User: This site on a Flavobacterium DUF7793 domain-containing protein combines oily, aromatic side chains with charged ones. How does a helical minibinder cover the grease without burying a charge unpaired?

Target: MTELENEFIRFWIVDGILYSKFKREVNFDLDIIKKLIETRHAISNNVNQYWCYDVKEANEFPKECRDYADIHGQDFLFACALVINSHIQKFLFNTFLKLKKSKIPFQAFTDNEKAMEWLMEIKAKNES

Starting binder: KKKKKKKKKKKKKEAKIALEAIEYLFEKNGGDSNPWDIIAYEKEYEKFLKKKDKDVYEEILKQ

Computed backbone of the complex, before any changes:
């Protein structure tokens, strides 16, 4: 299975990298974050992925959803590159992860091409 | 060597300010925070960084 979607997000796999794109602007609630994680696990089929996670269309992200994502959002991943618009968010997110190391390599980017390059570097290193 | 030392000092200052911003978040959230909380409070962080050190704030925007 190389692509899968639900009502708000599409996932696809190209050259061993998992991509996602929100189909529209999304205001999260627990149902949406649970369905996102379930759909990602389904296309992953219990195989760890290198995920390019573009969240530029994500809007409201309540605390209960943030806590759920922190606990449940890293299963079946080798690495995650988070793509965002804000340089402030990128700087602080990456600083936070240096202090409180994540389960997997996890880094924020404001440039989709740099996010993809970073994931490809990790994939190449892991598979060499 | 002079350029590398200046870059290292600038990075150390940025790291210190980033730690202060993260500690501010912890205090606002009662000490229970995760990296996703940074995404949710961008405007508060921007205001904090501008007030704390405008030069560091402006440098972050260039990165």
């Amino acid at each position: 299975m190389t692509e899968l979607e639900n009502e708000f997000i599409r996932f696809w796999i190209v050259d061993g990298i998992l991509y996602s794109k929100f189909k529209r602007e999304v205001n999260f609630d627990l149902d949406i974050i649970k369905k996102l994680i379930e759909t990602r696990h389904a296309i992953s089929n219990n195989v760890n992925q290198y995920w390019c996670y573009d969240v530029k269309e994500a809007n409201e992200f309540p605390k209960e959803c943030r806590d759920y994502a922190d606990i449940h959002g890293q299963d079946f991943l080798f690495a995650c590159a988070l793509v965002i618009n804000s340089h402030i968010q990128k700087f602080l997110f990456n600083t936070f992860l240096k202090l409180k190391k994540s389960k997997i390599p996890f880094q924020a980017f404001t440039d989709n091409e740099k996010a993809m390059e970073w994931l490809m570097e990790i994939k190449a290193k892991n598979e060499s | 060597k002079k350029k590398k030392k200046k870059k290292k000092k600038k990075k150390k200052k940025e790291a210190k300010i980033a730690l202060e911003a993260i500690e501010y978040l912890f205090e606002k959230n009662g000490g229970d925070s995760n990296p996703w909380d940074i995404i949710a409070y961008e405007k508060e962080y921007e205001k904090f960084l501008k007030k704390k050190d405008k030069d560091v704030y402006e440098e972050i925007l260039k990165q």

Reply: It has to match both shape and polarity. All structures and outcomes here are computed, not measured. Each mutant is built on the best design so far and replaces it only if predicted to bind better.

User: Binder Tyr41, in helix 2, grazes target Arg66. Does p.Tyr41Gly hold the target more tightly?

Reply: Seemingly not; its predicted grip loosens. Gly41 makes no steady contact. With so little contact to lose, the likely cost is glycine's tendency to destabilize helices.

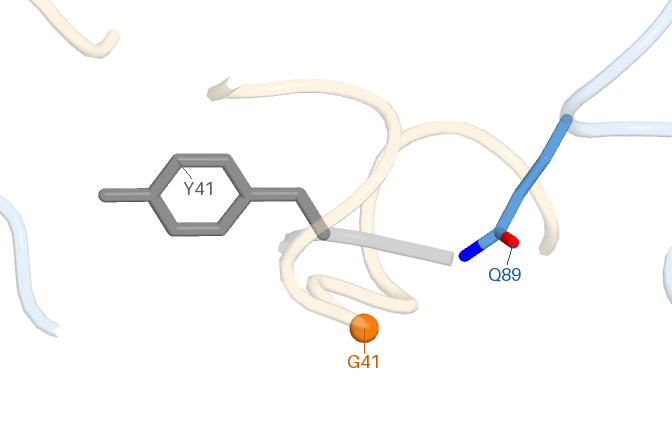
Binder p.Tyr41Gly near target Gln89, with the old side chain gray, the new residue orange and the target blue. Throughout, dashed lines are the polar contacts of just the one model drawn; the text follows the consensus of the predictions, so the two can differ.

User: In helix 2, Ala40 touches target Arg66, Glu42 hydrogen-bonds to target Ser86 and Gln89, and Glu46 has no steady partner. What do p.Ala40Tyr, p.Glu42Phe and p.Glu46Thr together do to binding?

Reply: Decline, predicted to be steep. Tyr40 adds target Phe61 and Thr46 finds nothing, while Phe42 rests on Gln89 without hydrogen bonds. Losing polar pairing may contribute, but no mutation is isolated.

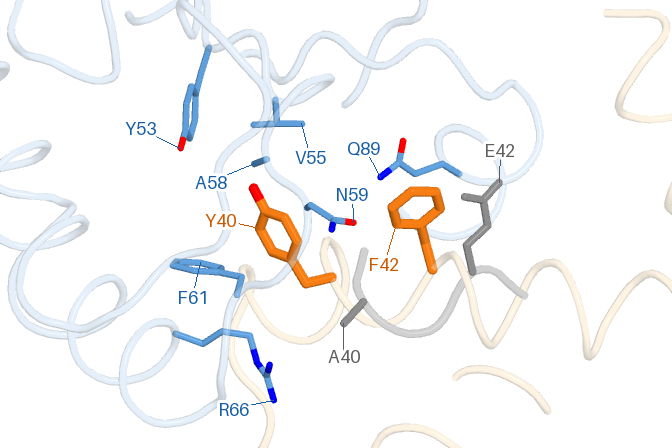
Binder p.Ala40Tyr and p.Glu42Phe with target Phe61, Arg66 and Gln89.

User: Trp36, in helix 2, nestles among target Tyr53, Phe61, Arg66, Ala69, Asp70, Leu82, Phe93 and Phe106. Which binds more strongly, p.Trp36Phe or the best design so far?

Reply: The existing design, by prediction. Phe36 no longer reaches Tyr53 or Leu82, so the smaller ring probably underfills the pocket.

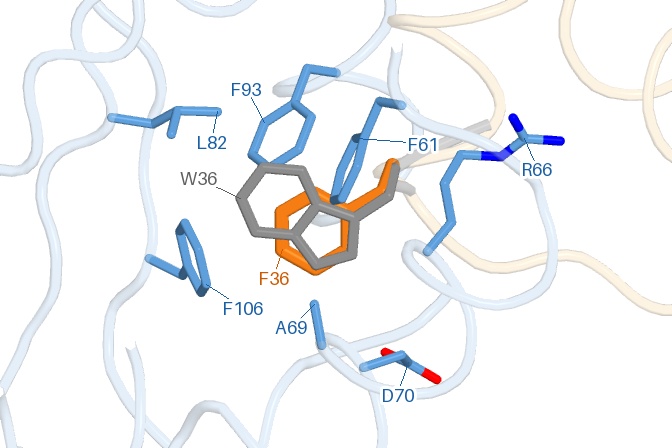
Binder p.Trp36Phe among target Phe61, Arg66, Leu82 and Phe106.

User: Helix 1's Leu19 touches target Leu99, and helix 3's Ile60 touches target Ile88 and Phe91. Do p.Leu19Met and p.Ile60Ala, with p.Trp36Tyr in that pocket, tighten the hold?

Reply: Apparently not; the modelled hold weakens. Met19 keeps Leu99, Ala60 loses Ile88, and Tyr36 misses Tyr53, Leu82 and Phe93. An underfilled pocket again fits, though the other mutations may contribute.

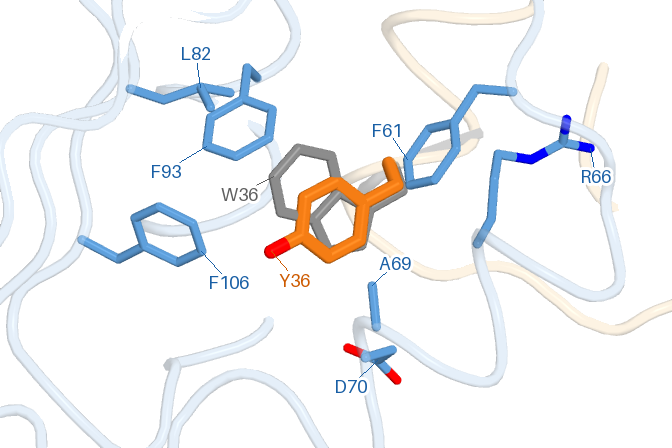
Binder p.Trp36Tyr among target Phe61, Arg66, Leu82 and Phe93.

User: Loop residue Asn34 hydrogen-bonds to target Asp67 and touches Asp70. A verdict on the effect of p.Asn34Val?

Reply: Decline, as computed. Val34 meets target Phe93 and Phe106 and bonds to Asp70 through its backbone, but binder Pro35 and Trp36 shed contacts. Asparagine may better position the start of helix 2 beside these acids.

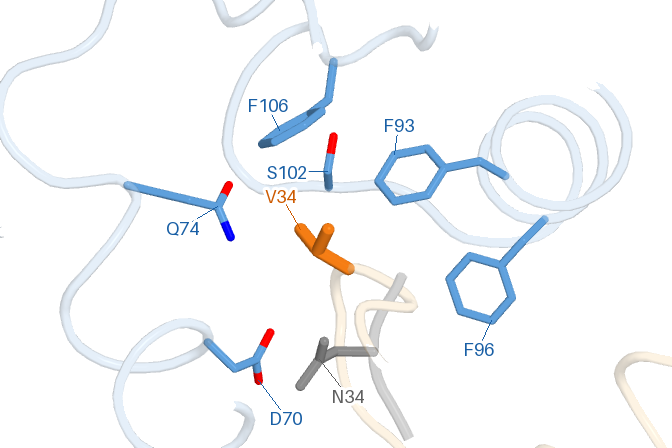
Binder p.Asn34Val with target Asp70, Phe93 and Phe106.

User: Helix 1's Glu14 lies on target Phe91. In helix 2, Asp37 forms salt bridges to target Lys63 and Arg66, and Ala40 touches Arg66. How do p.Glu14Tyr, p.Asp37Thr and p.Ala40Gln rank against the best design so far?

Reply: The existing design is predicted stronger. Tyr14 keeps Phe91, and Gln40 hydrogen-bonds to target Glu60 and the Phe61 backbone. Thr37 touches Arg66 without salt bridges, which may hurt, but the blame cannot be divided.

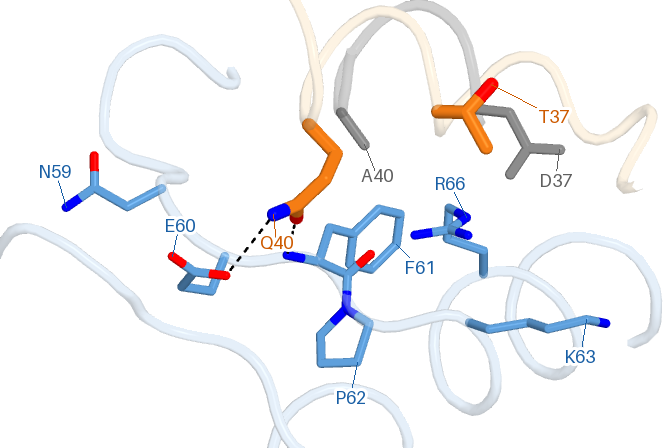
Binder p.Ala40Gln and p.Asp37Thr with target Glu60, Phe61, Lys63 and Arg66.

User: Back to Tyr41, which brushes target Arg66. Does p.Tyr41Glu grip more tightly?

Reply: Seemingly not; the predicted grip stays similar, despite a new salt bridge to Arg66. Exposed ion pairs often add little. Glutamate suits helices, which supports the explanation for glycine.

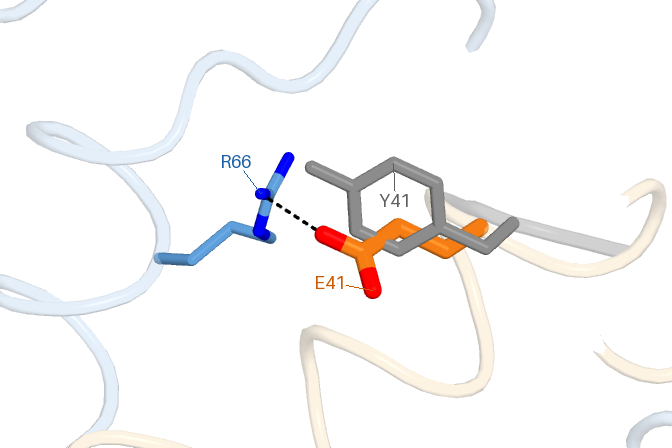
Binder p.Tyr41Glu beside target Arg66.

User: Tyr57, in helix 3, rests against target Ile88. Sum up p.Tyr57Trp.

Reply: Decline, the prediction says. Trp57 only skims Ile88, so the larger ring presumably fits this spot poorly.

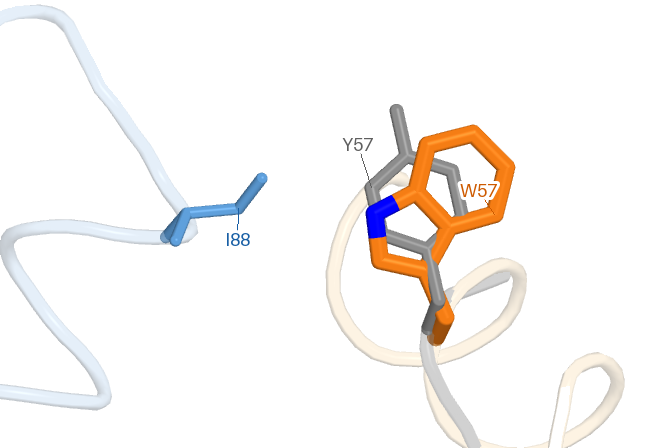
Binder p.Tyr57Trp beside target Ile88.

User: Ile38, in helix 2, contacts target Leu92, Phe93 and Phe96. Which is stronger, p.Ile38Phe or the best design so far?

Reply: The existing design, as modelled. Phe38 loses Phe93, and binder Glu14 and Phe26 lose their contacts too. The bulky ring may nudge helix 1 out of place.

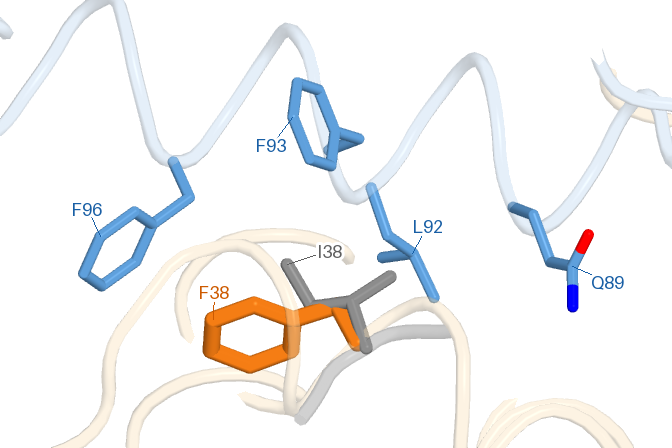
Binder p.Ile38Phe with target Leu92, Phe93 and Phe96.

User: Leu49 in helix 2 and Ile60 and Leu61 in helix 3 surround target Ile88, with Ile60 also on Phe91. Do p.Leu49Phe, p.Ile60Met and p.Leu61Phe hold on better?

Reply: Seemingly not; the predicted grip loosens greatly. Each still touches Ile88, but Met60 loses Phe91, binder Tyr57 leaves Ile88, and binder Gln63 loses its backbone bond to target Lys90. Collective crowding is plausible.

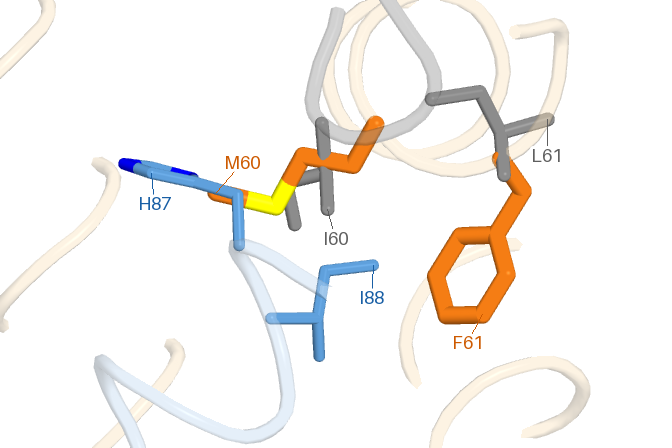
Binder p.Ile60Met and p.Leu61Phe with target His87 and Ile88.

User: Helix 2's Tyr45 touches target Leu92, while Leu49 and Leu61 touch target Ile88. A verdict on p.Tyr45Met, p.Leu49Met and p.Leu61Ala?

Reply: Improvement, by prediction, so all three carry forward. Both methionines lie on Leu92, Ala61 keeps Ile88, and binder Glu46 and Ser33 gain target Ile88 and Phe96, respectively. Flexible or smaller side chains may settle more closely, though no mutation earns individual credit.

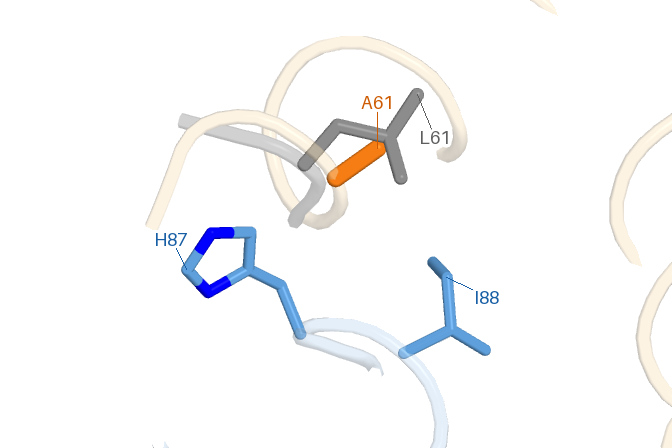
Binder p.Leu61Ala with target His87 and Ile88.

User: Loop residue Ser33 touches target Phe96 and makes a backbone bond to Lys100, Trp36 fills its pocket, and Ala61 meets target Ile88. Rank p.Ser33Asp, p.Trp36Tyr and p.Ala61His against the best design so far.

Reply: The existing design is predicted to bind more strongly. Asp33 forms a salt bridge to Lys100 but leaves Phe96, and His61 keeps Ile88. Tyr36 again falls short of Tyr53 and Leu82, making it a likely contributor.

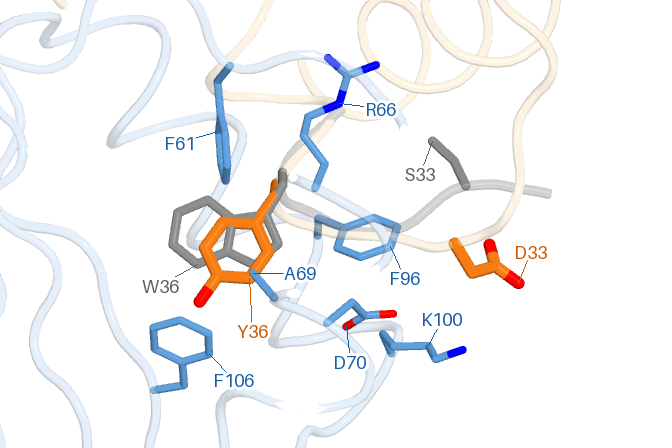
Binder p.Trp36Tyr and p.Ser33Asp with target Phe61, Arg66, Phe96 and Lys100.

User: Phe26, in helix 1, leans on target Phe96. Does p.Phe26Leu bind more tightly?

Reply: Apparently not; predicted binding stays similar. Leu26 leaves Phe96 and just brushes target Lys100, suggesting the aromatic contact is dispensable.

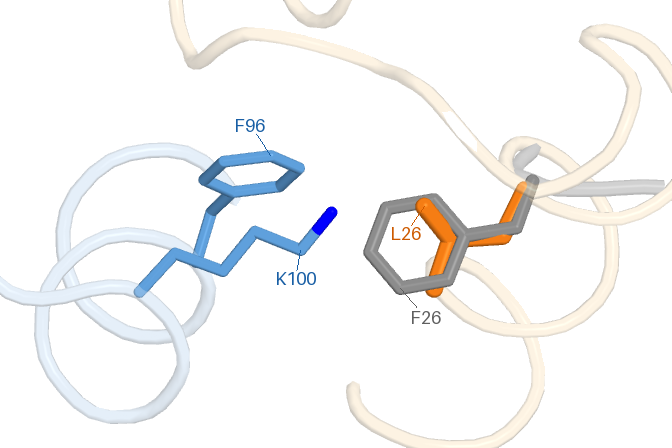
Binder p.Phe26Leu with target Phe96 and Lys100.

User: Asp37 pairs with target Arg66, Ile60 touches target Ile88 and Phe91, and Ala61 touches Ile88. What is the effect of p.Asp37Glu, p.Ile60Leu and p.Ala61Leu?

Reply: None, as computed. Glu37 keeps the salt bridge, though near the like-charged target Asp67, and both leucines preserve the earlier contacts. Restoring Leu61 hints that alanine was not essential to the earlier gain.

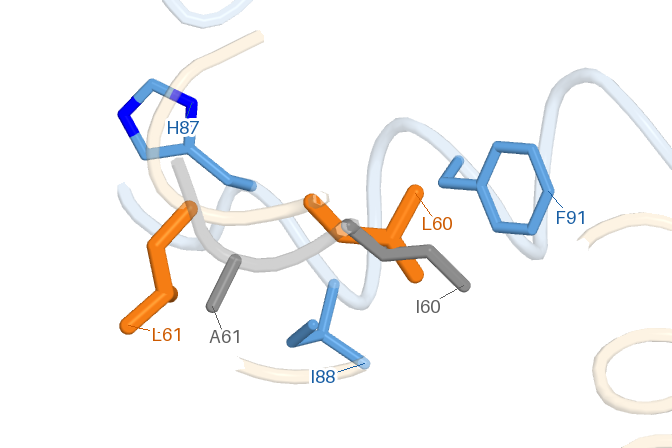
Binder p.Ile60Leu and p.Ala61Leu with target His87, Ile88 and Phe91.

User: Ala18, in helix 1, sits against target Phe91 and Thr95. Which binds more strongly, p.Ala18Asn or the best design so far?

Reply: The existing design, predictions suggest. Asn18 has the same partners, so contacts do not explain it. Perhaps a polar amide is costly against Phe91, or weakens the helix.

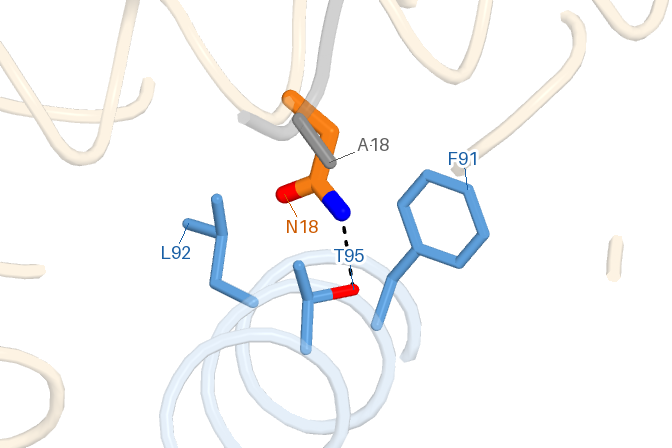
Binder p.Ala18Asn with target Phe91, Leu92 and Thr95.

User: Along helix 1, Glu14 touches target Phe91, Ala18 touches Phe91 and Thr95, and Phe26 touches Phe96. Do p.Glu14Leu, p.Ala18Lys and p.Phe26Leu tighten the grip?

Reply: Seemingly not; the modelled grip is far looser. Leu14 has no steady contact, Lys18 loses Thr95, and Leu26 touches Phe96 and target Lys100. Since p.Phe26Leu alone looked neutral, suspicion falls on the others, especially a long, charged residue replacing Ala18.

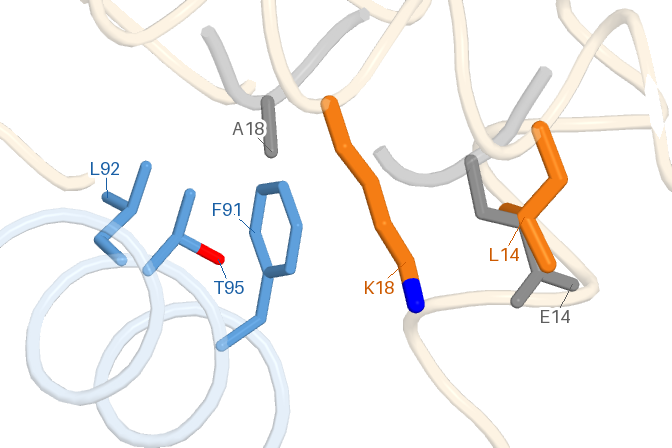
Binder p.Ala18Lys and p.Glu14Leu with target Phe91, Leu92 and Thr95.

User: Phe26 contacts target Phe96, Asp37 pairs with target Arg66, and the terminal Gln63 makes a backbone bond to target Lys90. A verdict on p.Phe26Tyr, p.Asp37Asn and p.Gln63Ala?

Reply: None, by prediction. Tyr26 has no steady partner, Asn37 hydrogen-bonds to Arg66, and Ala63 skims target His87 and Lys90. Binder Asn34 also loses its bond to target Asp67. These contacts may be replaceable, since binder Asn29 and Asp32 gain target Arg66 and Lys63, respectively.

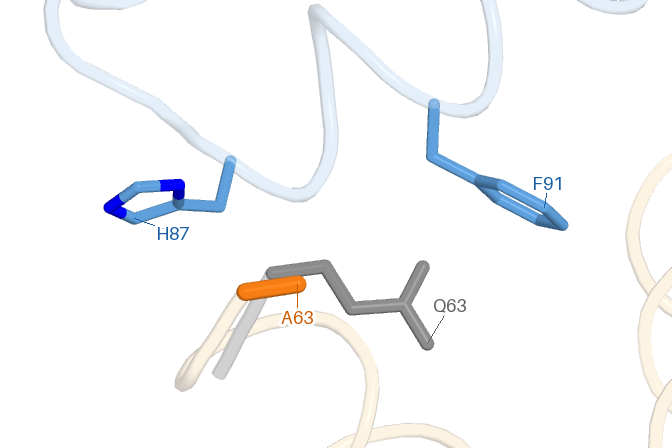
Binder p.Gln63Ala with target His87 and Phe91.

User: Helix 1's Ile22 lies on target Thr95, Phe96 and Leu99, Asn34 meets target Asp67 and Asp70, and Ala61 touches target Ile88. Rank p.Ile22Asn, p.Asn34Arg and p.Ala61Val against the best design so far.

Reply: The existing design is expected to bind more strongly. Val61 keeps Ile88, but Asn22 retains only Phe96. Arg34 pairs with Asp67 while approaching positive target Lys63 and Arg66. Lost hydrophobic cover and repulsion could both matter.

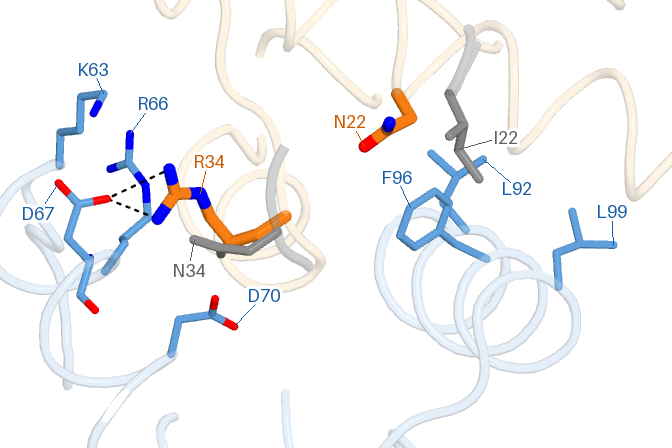
Binder p.Asn34Arg and p.Ile22Asn with target Lys63, Arg66, Asp67, Phe96 and Leu99.

User: Glu46, in helix 2, now rests on target Ile88. Does p.Glu46Lys hold the target more tightly?

Reply: Seemingly yes; predicted binding improves, and the mutation is kept. Lys46 stays on Ile88 and hydrogen-bonds to target Ser86, while binder Ile39 gains target Ile84 and Phe93. Lysine's long carbon chain probably covers the oily residue while its amine reaches the hydroxyl.

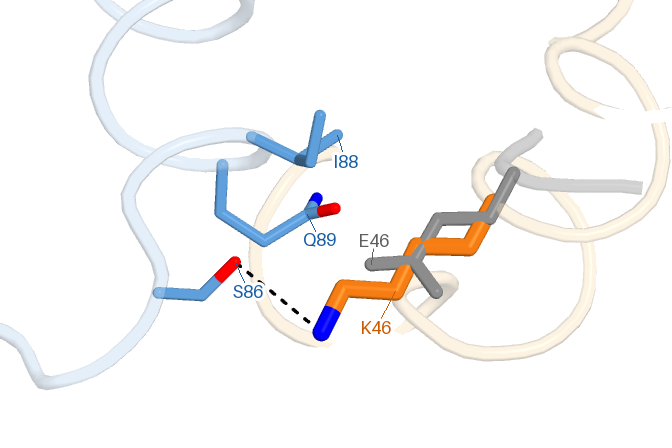
Binder p.Glu46Lys with target Ser86, Ile88 and Gln89.

User: Which design is best overall?

Reply: The one carrying p.Tyr45Met, p.Glu46Lys, p.Leu49Met and p.Leu61Ala. It is predicted to bind far better than the start, with a confidently modelled interface.

Final binder: KKKKKKKKKKKKKEAKIALEAIEYLFEKNGGDSNPWDIIAYEKEMKKFMKKKDKDVYEEIAKQ

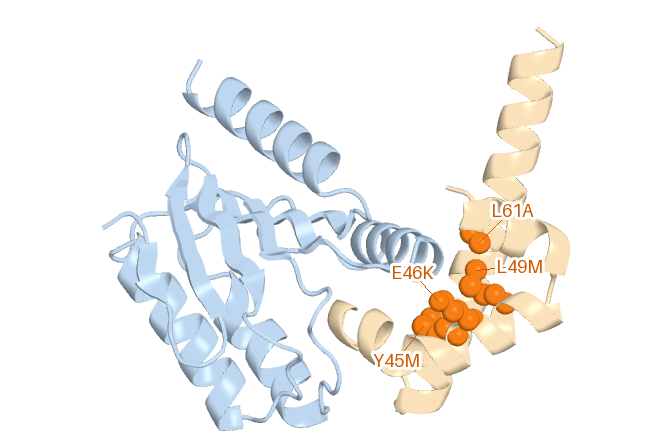
The final complex, with the target pale blue, the binder pale orange and side chains that differ from the start as orange spheres.

User: What does this target want from a binder?

Reply: The predictions favor tryptophan at binder position 36, reaching target Tyr53 and Leu82, with asparagine at 34 beside the target's acids. Along the target's hydrophobic stretch from Ile88 to Leu99, they favor closely fitting nonpolar residues: Ala18, Ile22, Ile38 and, as part of a combined change, Met45 and Met49. Around target Ile88, they favor binder Tyr57, an aliphatic residue at 60, and Lys46 reaching target Ser86.

Binder positions 26, 37, 41 and 61 appear more tolerant, and an extra salt bridge need not help. The predictions argue against smaller rings at 36, larger ones at 38 or 57, glycine at 41 and a polar residue at 18. Less certainly, because the mutations came in groups, they discourage a polar residue at 22, phenylalanine at 42 and added bulk around target Ile88.